Tuning a minibinder against a DUF5085 family protein

The target is a DUF5085 family protein from Lacticaseibacillus. Its binding site spans one face of a helix, several strands and the neighboring loops, mixing hydrophobic and polar surface.

Target sequence: MIPIGKEQALHYRNVVSRYYQSDLAGLVDCFNEAMATVSAKYTPAGGFFYAIISDIRKTDHMLAQVFIPIVEDAAPDLPEEYRFQSYFQMLDLIAARALGKTKADFQAPLGALINYCADESLTPVTPPFFRTVVLDGKPYTDIYFGVVPDGYGKDMMVPLHSTDE

Starting binder, 84 residues: SVKEQLEELLEKIEELEDEVAKKFLKGAVTLLLFYRDDDDDDDDDDDEKIKKLLKSIKKRYEYAKKAEEEGKGGNFFIIFFKNN

The two are predicted to dock like this:
């Protein structure tokens, strides 16, 4: 039985991000390239993560967004592929831990998250987000996505913590 | 077929103008497609779970579409709260 983390959050200030097209195995190289680019001018604050925006079944040609939190309050000296957000917040996430970073490693934790949604009458409403965690020298992947109760109405369609306020 | 319904919803989601809503709802639907494709078992319970989730995601899509038709798109999709 895979434990499900409830009421998880991804909350960061000063996040730079960019998109990559890559196969799943190539995402580590994409991250290393992004980290090298960002750290040449800015100070990573830790807690980097990524989302798979495309069809996760098609691991040979994926669209991913890589996120790197930084200390600085702006990032004007990055290439045009990079975006800066002064605020990134996602609340009410559920999470499960994968024992690696391959598609096969993601199957059981993603399945457990979807089963939890069905059993608890929750609706997934975001793409999957992934964060690498190293514990005792061993890498794990925490997989997150956002959920709302099935009966929640239109009030859940209004952005919270939008940059517009 | 559940797969055909999920793929039809995905096509409808692609027509949304709200890029945040599009990105998030596509992600949710493709998670269900991923879950279904890994199930080599013809267990009807799994299809019933997916049908339930599909219905709920379709409802979220309809809210996003209605907001666009009323000129309220772009800020309508939910960024989650801890205090729902």
């Amino acid at each position: 039985m895979i434990p499900i983390g409830k009421e998880q959050a991804l909350h960061y200030r000063n996040v730079v991000s960019r998109y990559y097209q890559s196969d799943l195995a190539g995402l580590v190289d994409c991250f290393n390239e992004a980290m090298a680019t960002v750290s040449a001018k800015y100070t990573p604050a830790g807690g980097f993560f990524y989302a798979i925006i495309s069809d996760i079944r098609k691991t040979d040609h994926m669209l991913a967004q890589v996120f790197i939190p930084i200390v600085e309050d702006a990032a004007p000296d990055l290439p045009e592929e990079y975006r800066f957000q002064s605020y990134f917040q996602m609340l009410d996430l559920i999470a499960a831990r994968a024992l690696g970073k391959t598609k096969a490693d993601f199957q059981a934790p993603l399945g457990a998250l979807i089963n939890y949604c069905a059993d608890e009458s929750l609706t997934p409403v975001t793409p999957p987000f992934f964060r690498t965690v190293v514990l005792d020298g061993k890498p794990y992947t925490d997989i997150y996505f956002g959920v709302v109760p099935d009966g929640y109405g239109k009030d859940m369609m209004v952005p919270l913590h939008s940059t517009d306020e | 077929s559940v797969k055909e319904q999920l793929e039809e919803l995905l096509e409808k989601i692609e027509e949304l103008e709200d890029e945040v809503a599009k990105k998030f709802l596509k992600g949710a639907v493709t998670l269900l497609l991923f879950y279904r494709d890994d199930d080599d078992d013809d267990d009807d319970d799994d299809d019933e779970k997916i049908k339930k989730l599909l219905k709920s995601i379709k409802k979220r899509y309809e809210y996003a579409k209605k907001a666009e038709e009323e000129g309220k798109g772009g800020n309508f999709f939910i960024i989650f709260f801890k205090n729902n």

The binder meets this site mainly through its second and third helices and a C-terminal loop. All structures and outcomes here are predictions from a model, and none has been checked by experiment. Each variant is built from, and compared with, the best design so far, called the working design.

With S56Y, the predicted complex stays about as strong as before. On helix 3, serine hydrogen-bonds to target T123. Tyrosine gives up that bond but keeps the packing and reaches target D150 and G151, so the gain and loss may cancel. The mutation is not kept.

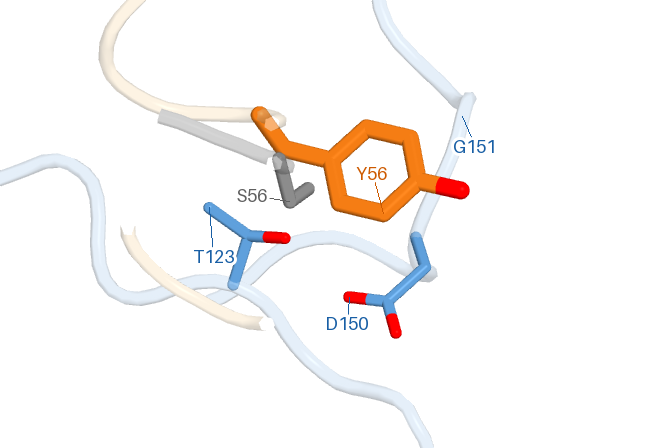
S56Y, with the old side chain in gray, the new one in orange, and target T123, D150 and G151 in blue. Here and below, any dashes link polar atoms that lie close in one sampled model; some don't hold up in repeat predictions, and the text doesn't count them.

The interface with F34W, Y35R and F80H is predicted to be worse than the working design's. On helix 2, F34 lies against target I56, R57 and L110, while Y35 covers target I114 and hydrogen-bonds to N115. In the loop, F80 touches target L91 and V125. The variant cannot be placed reliably, so no single mutation can be blamed, and all are dropped.

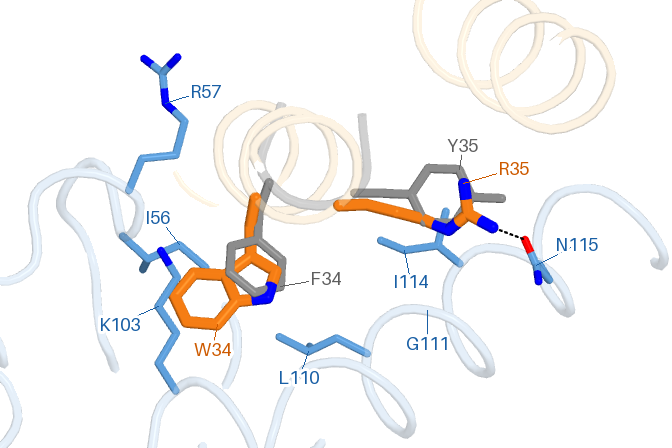
F34W and Y35R beside target I56, R57, L110, I114 and N115.

Under F80Y, predicted affinity holds steady. Phenylalanine rests on target L91, V125 and V148, whereas tyrosine only grazes the surface around target M90 and L91. Losing that packing at no clear cost suggests that it contributes little. The working design keeps F80.

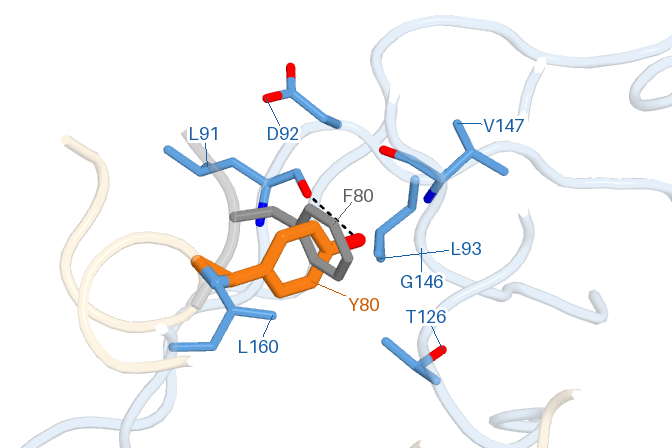
F80Y near target L91, D92, T126 and L160.

With A28L, I78F and F80L together, the modelled complex is about as stable as before. On helix 2, L28 retains alanine's contact with target P124 and adds F145. In the loop, position 78 skims the target with either side chain, and L80 loses most of phenylalanine's packing. The effects may be small or may offset one another, and none of these mutations is kept.

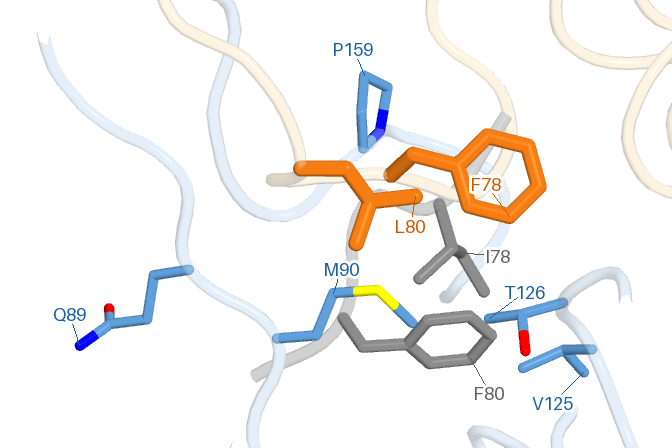
F80L and I78F near target M90, V125 and P159, with the old binder laid onto the new pose.

S56Q gives a better predicted interface. Glutamine loses serine's hydrogen bond to target T123 but still lies against it and extends to target D150. Elsewhere, binder K23 gains a hydrogen bond to target Y19. A flexible amide may suit this polar patch, though tyrosine reached it too without benefit, so reach alone is not the explanation. S56Q enters the working design.

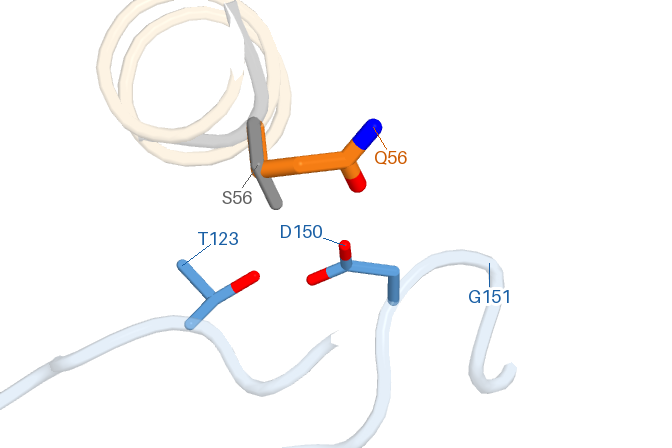
S56Q beside target T123, D150 and G151.

Under Q56L, A67G and F80L, expected affinity falls sharply. Beforehand, Q56 touches target T123 and D150, F80 touches target V125 and M157, and A67 on helix 3 has no lasting partner. The variant yields no dependable binding geometry. Leucine may fit the polar patch poorly and glycine may loosen the helix, but these effects cannot be separated. The variant is discarded.

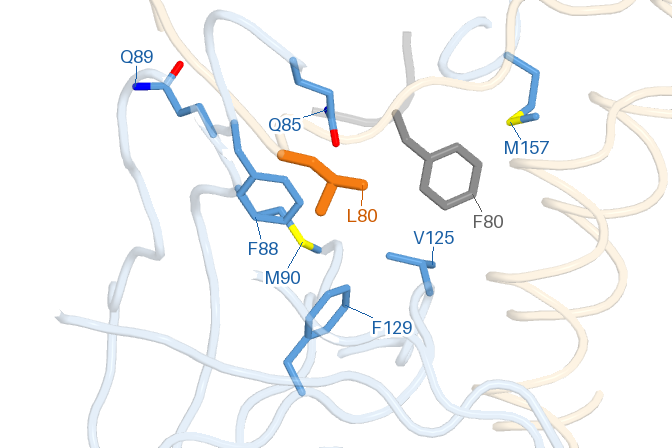
F80L near target M90, V125 and M157, with the variant laid onto the earlier design's pose.

Owing to R60Q, the predicted complex strengthens. At this helix 3 position, both arginine and glutamine hydrogen-bond to the backbone of target Y152. The binder shifts, however, and its Q56 gains packing against target S121 and hydrogen bonds to target T123 and the L122 backbone. The shorter, neutral side chain may let the helix settle, so that the benefit appears one turn away. R60Q is carried forward.

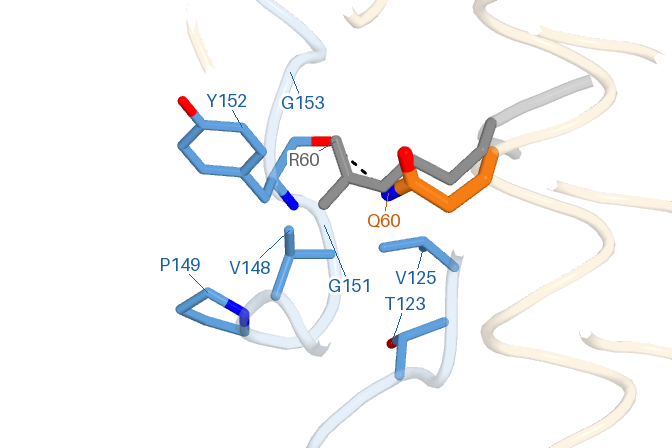
R60Q among target T123, V125, P149, Y152 and G153.

The predicted interface with F80A is about equal to the working design's. In the current pose, the ring touches target D92, V125 and V148, while alanine makes no persistent contact. As with F80Y, a residue that looks well packed appears dispensable. Without a gain, F80 stays.

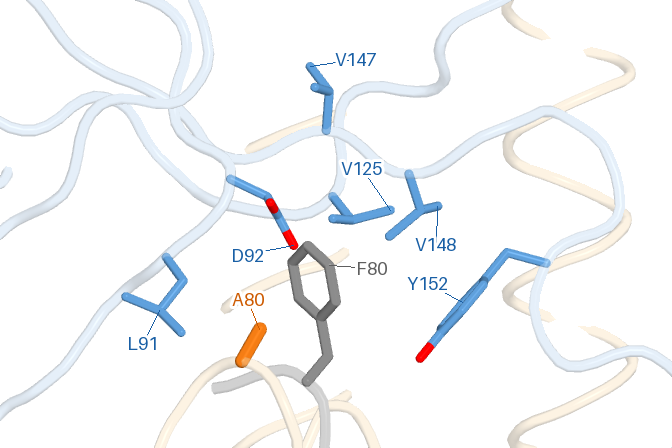
F80A near target D92, V125 and V148.

Under L31R, computed affinity drops steeply. On helix 2, leucine sits in a hydrophobic patch formed by target L110, P128 and F145. With arginine, the model finds no convincing way to seat the binder, probably because a long, charged side chain is costly to bury there. L31 is retained.

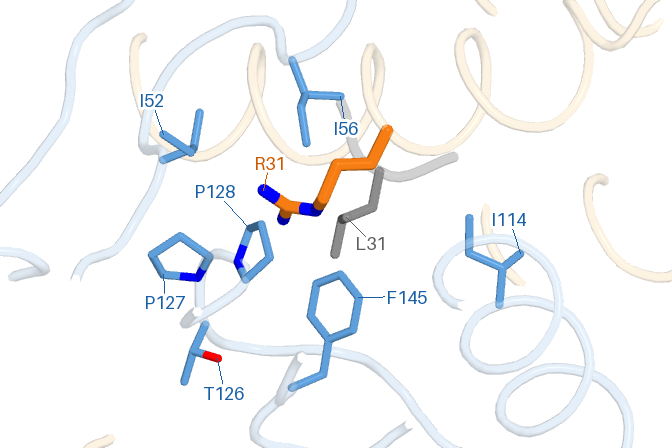
L31R among target I56, I114, P128 and F145.

With L53V, the modelled complex holds together about as well as before. On helix 3, valine keeps leucine's contacts with target C117 and A118 and adds P124, while helix 2 trades some contacts for others. This spot seems to accept either aliphatic side chain, and the working design keeps leucine.

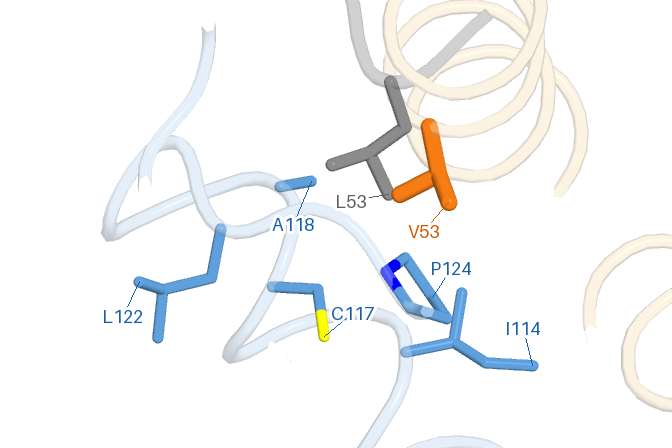
L53V beside target C117, A118 and P124.

The interface with Q56Y is predicted to be far worse. Tyrosine still lies against target S121, T123 and D150, but loses glutamine's hydrogen bonds to target T123 and the L122 backbone. Tyrosine was neutral when it replaced serine in the starting design. Now it displaces a better residue whose bonds formed after R60Q, which plausibly explains the different result. Q56 stays.

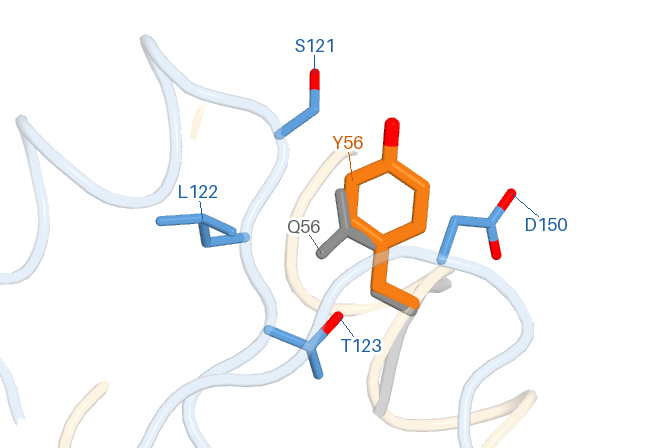
Q56Y beside target S121, L122, T123 and D150.

Under Y35K, D38N and K82W, predicted affinity goes up. On helix 2, K35 preserves tyrosine's packing against target G111 and I114 and its hydrogen bond to N115. N38 turns a glancing contact with target Q107 into a hydrogen bond. In the loop, K82 only brushes the target, whereas W82 fills a largely hydrophobic pocket of target A51, I53, F67, F88, P127 and F129 and hydrogen-bonds to Q65. A large ring with a hydrogen-bond donor suits such a pocket, but no variant isolates its contribution. All three mutations join the working design.

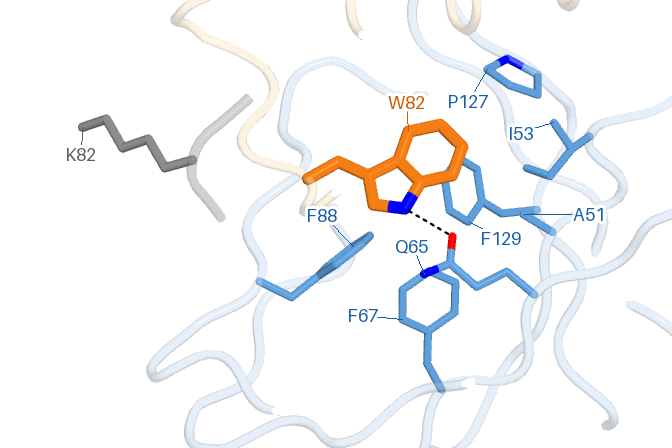
K82W among target A51, I53, Q65, F67, F88, P127 and F129, with the old binder laid onto the new pose.

Owing to G27L, A28H and F34W, the predicted complex weakens greatly. All three enlarge helix 2 side chains. L27 reaches target I53 and P127 where glycine made little contact, and H28 adds hydrogen bonds to the backbone of target P124 and T126. W34 gains target I114 but loses K103 and F106. Binder L31 also loses target L110, and binder E7 loses its salt bridge to target R57. The added bulk may disturb an already close fit, though each mutation's share is unknown. None is kept.

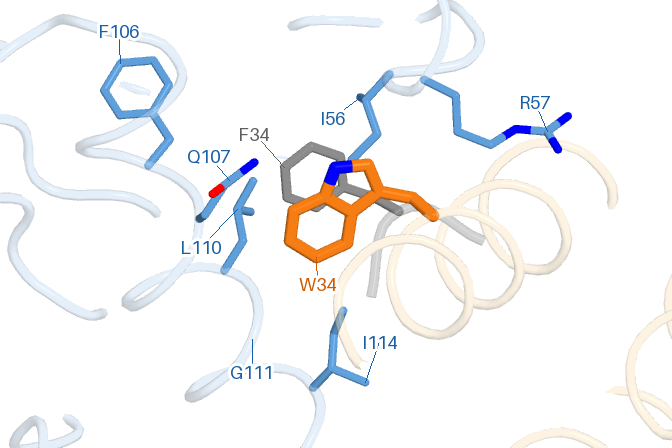
F34W among target I56, R57, F106, Q107, L110 and I114.

A67L leaves the predicted interface about level with the working design's. Neither side chain at this helix 3 position stays in touch with the target, and a few contacts lost elsewhere, including the salt bridge from binder E7, carry no evident cost. A67 remains.

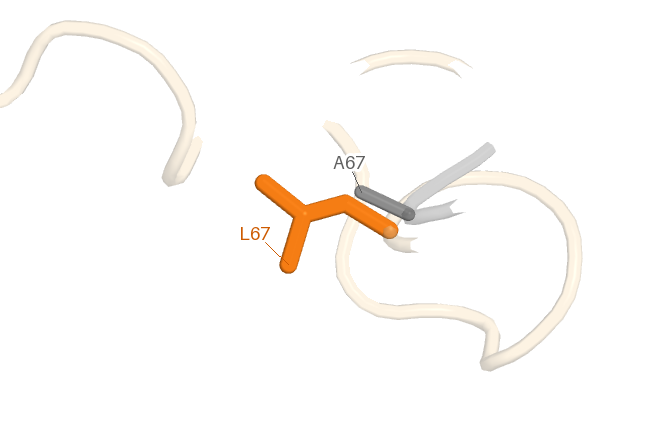
A67L, with no target residue close enough to be drawn.

Under F76L, expected affinity is essentially unchanged. In the loop, phenylalanine leans on target M157. Leucine instead touches target G153 and hydrogen-bonds through its backbone to target Y152, apparently an even exchange. The mutation is not adopted.

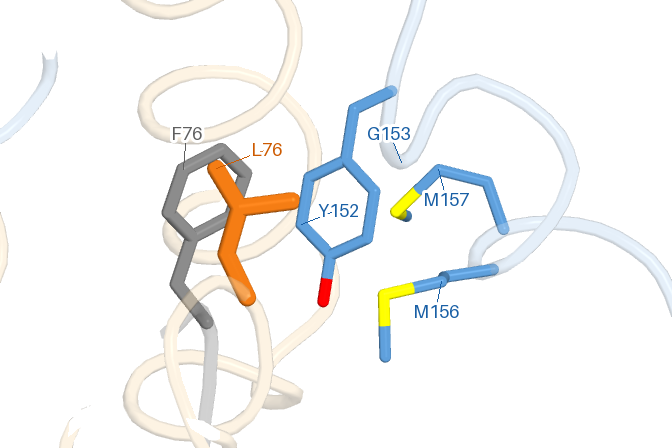
F76L near target Y152, G153, M156 and M157.

The best design overall carries Y35K, D38N, S56Q, R60Q and K82W. It is predicted to bind far better than the starting design, and its interface is modelled with confidence.

Final sequence: SVKEQLEELLEKIEELEDEVAKKFLKGAVTLLLFKRDNDDDDDDDDDEKIKKLLKQIKKQYEYAKKAEEEGKGGNFFIIFFWNN

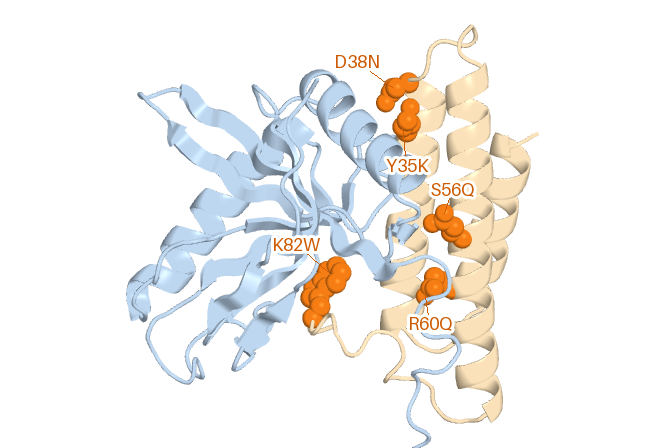
The final complex, with the target in pale blue, the binder in pale orange and the side chains that differ from the start as orange spheres.

For this target, the predictions favor a closely fitted hydrophobic face on binder helix 2, with leucine at 31 against target L110, P128 and F145, and phenylalanine at 34 among target I56, F106 and L110. On helix 3 they favor glutamines at 56 and 60, hydrogen-bonding to target T123 and the backbones of L122 and Y152. They also favor, as a set, lysine at 35 and asparagine at 38 bonding to target N115 and Q107, with tryptophan at 82 in the pocket beside target Q65.

Binder positions 53, 67, 76 and 80 tolerate the single mutations tried but gain nothing from them. The changes to avoid, according to the predictions, are arginine at 31, tyrosine in place of the hydrogen-bonded glutamine at 56, and added bulk at 27, 28 and 34 together.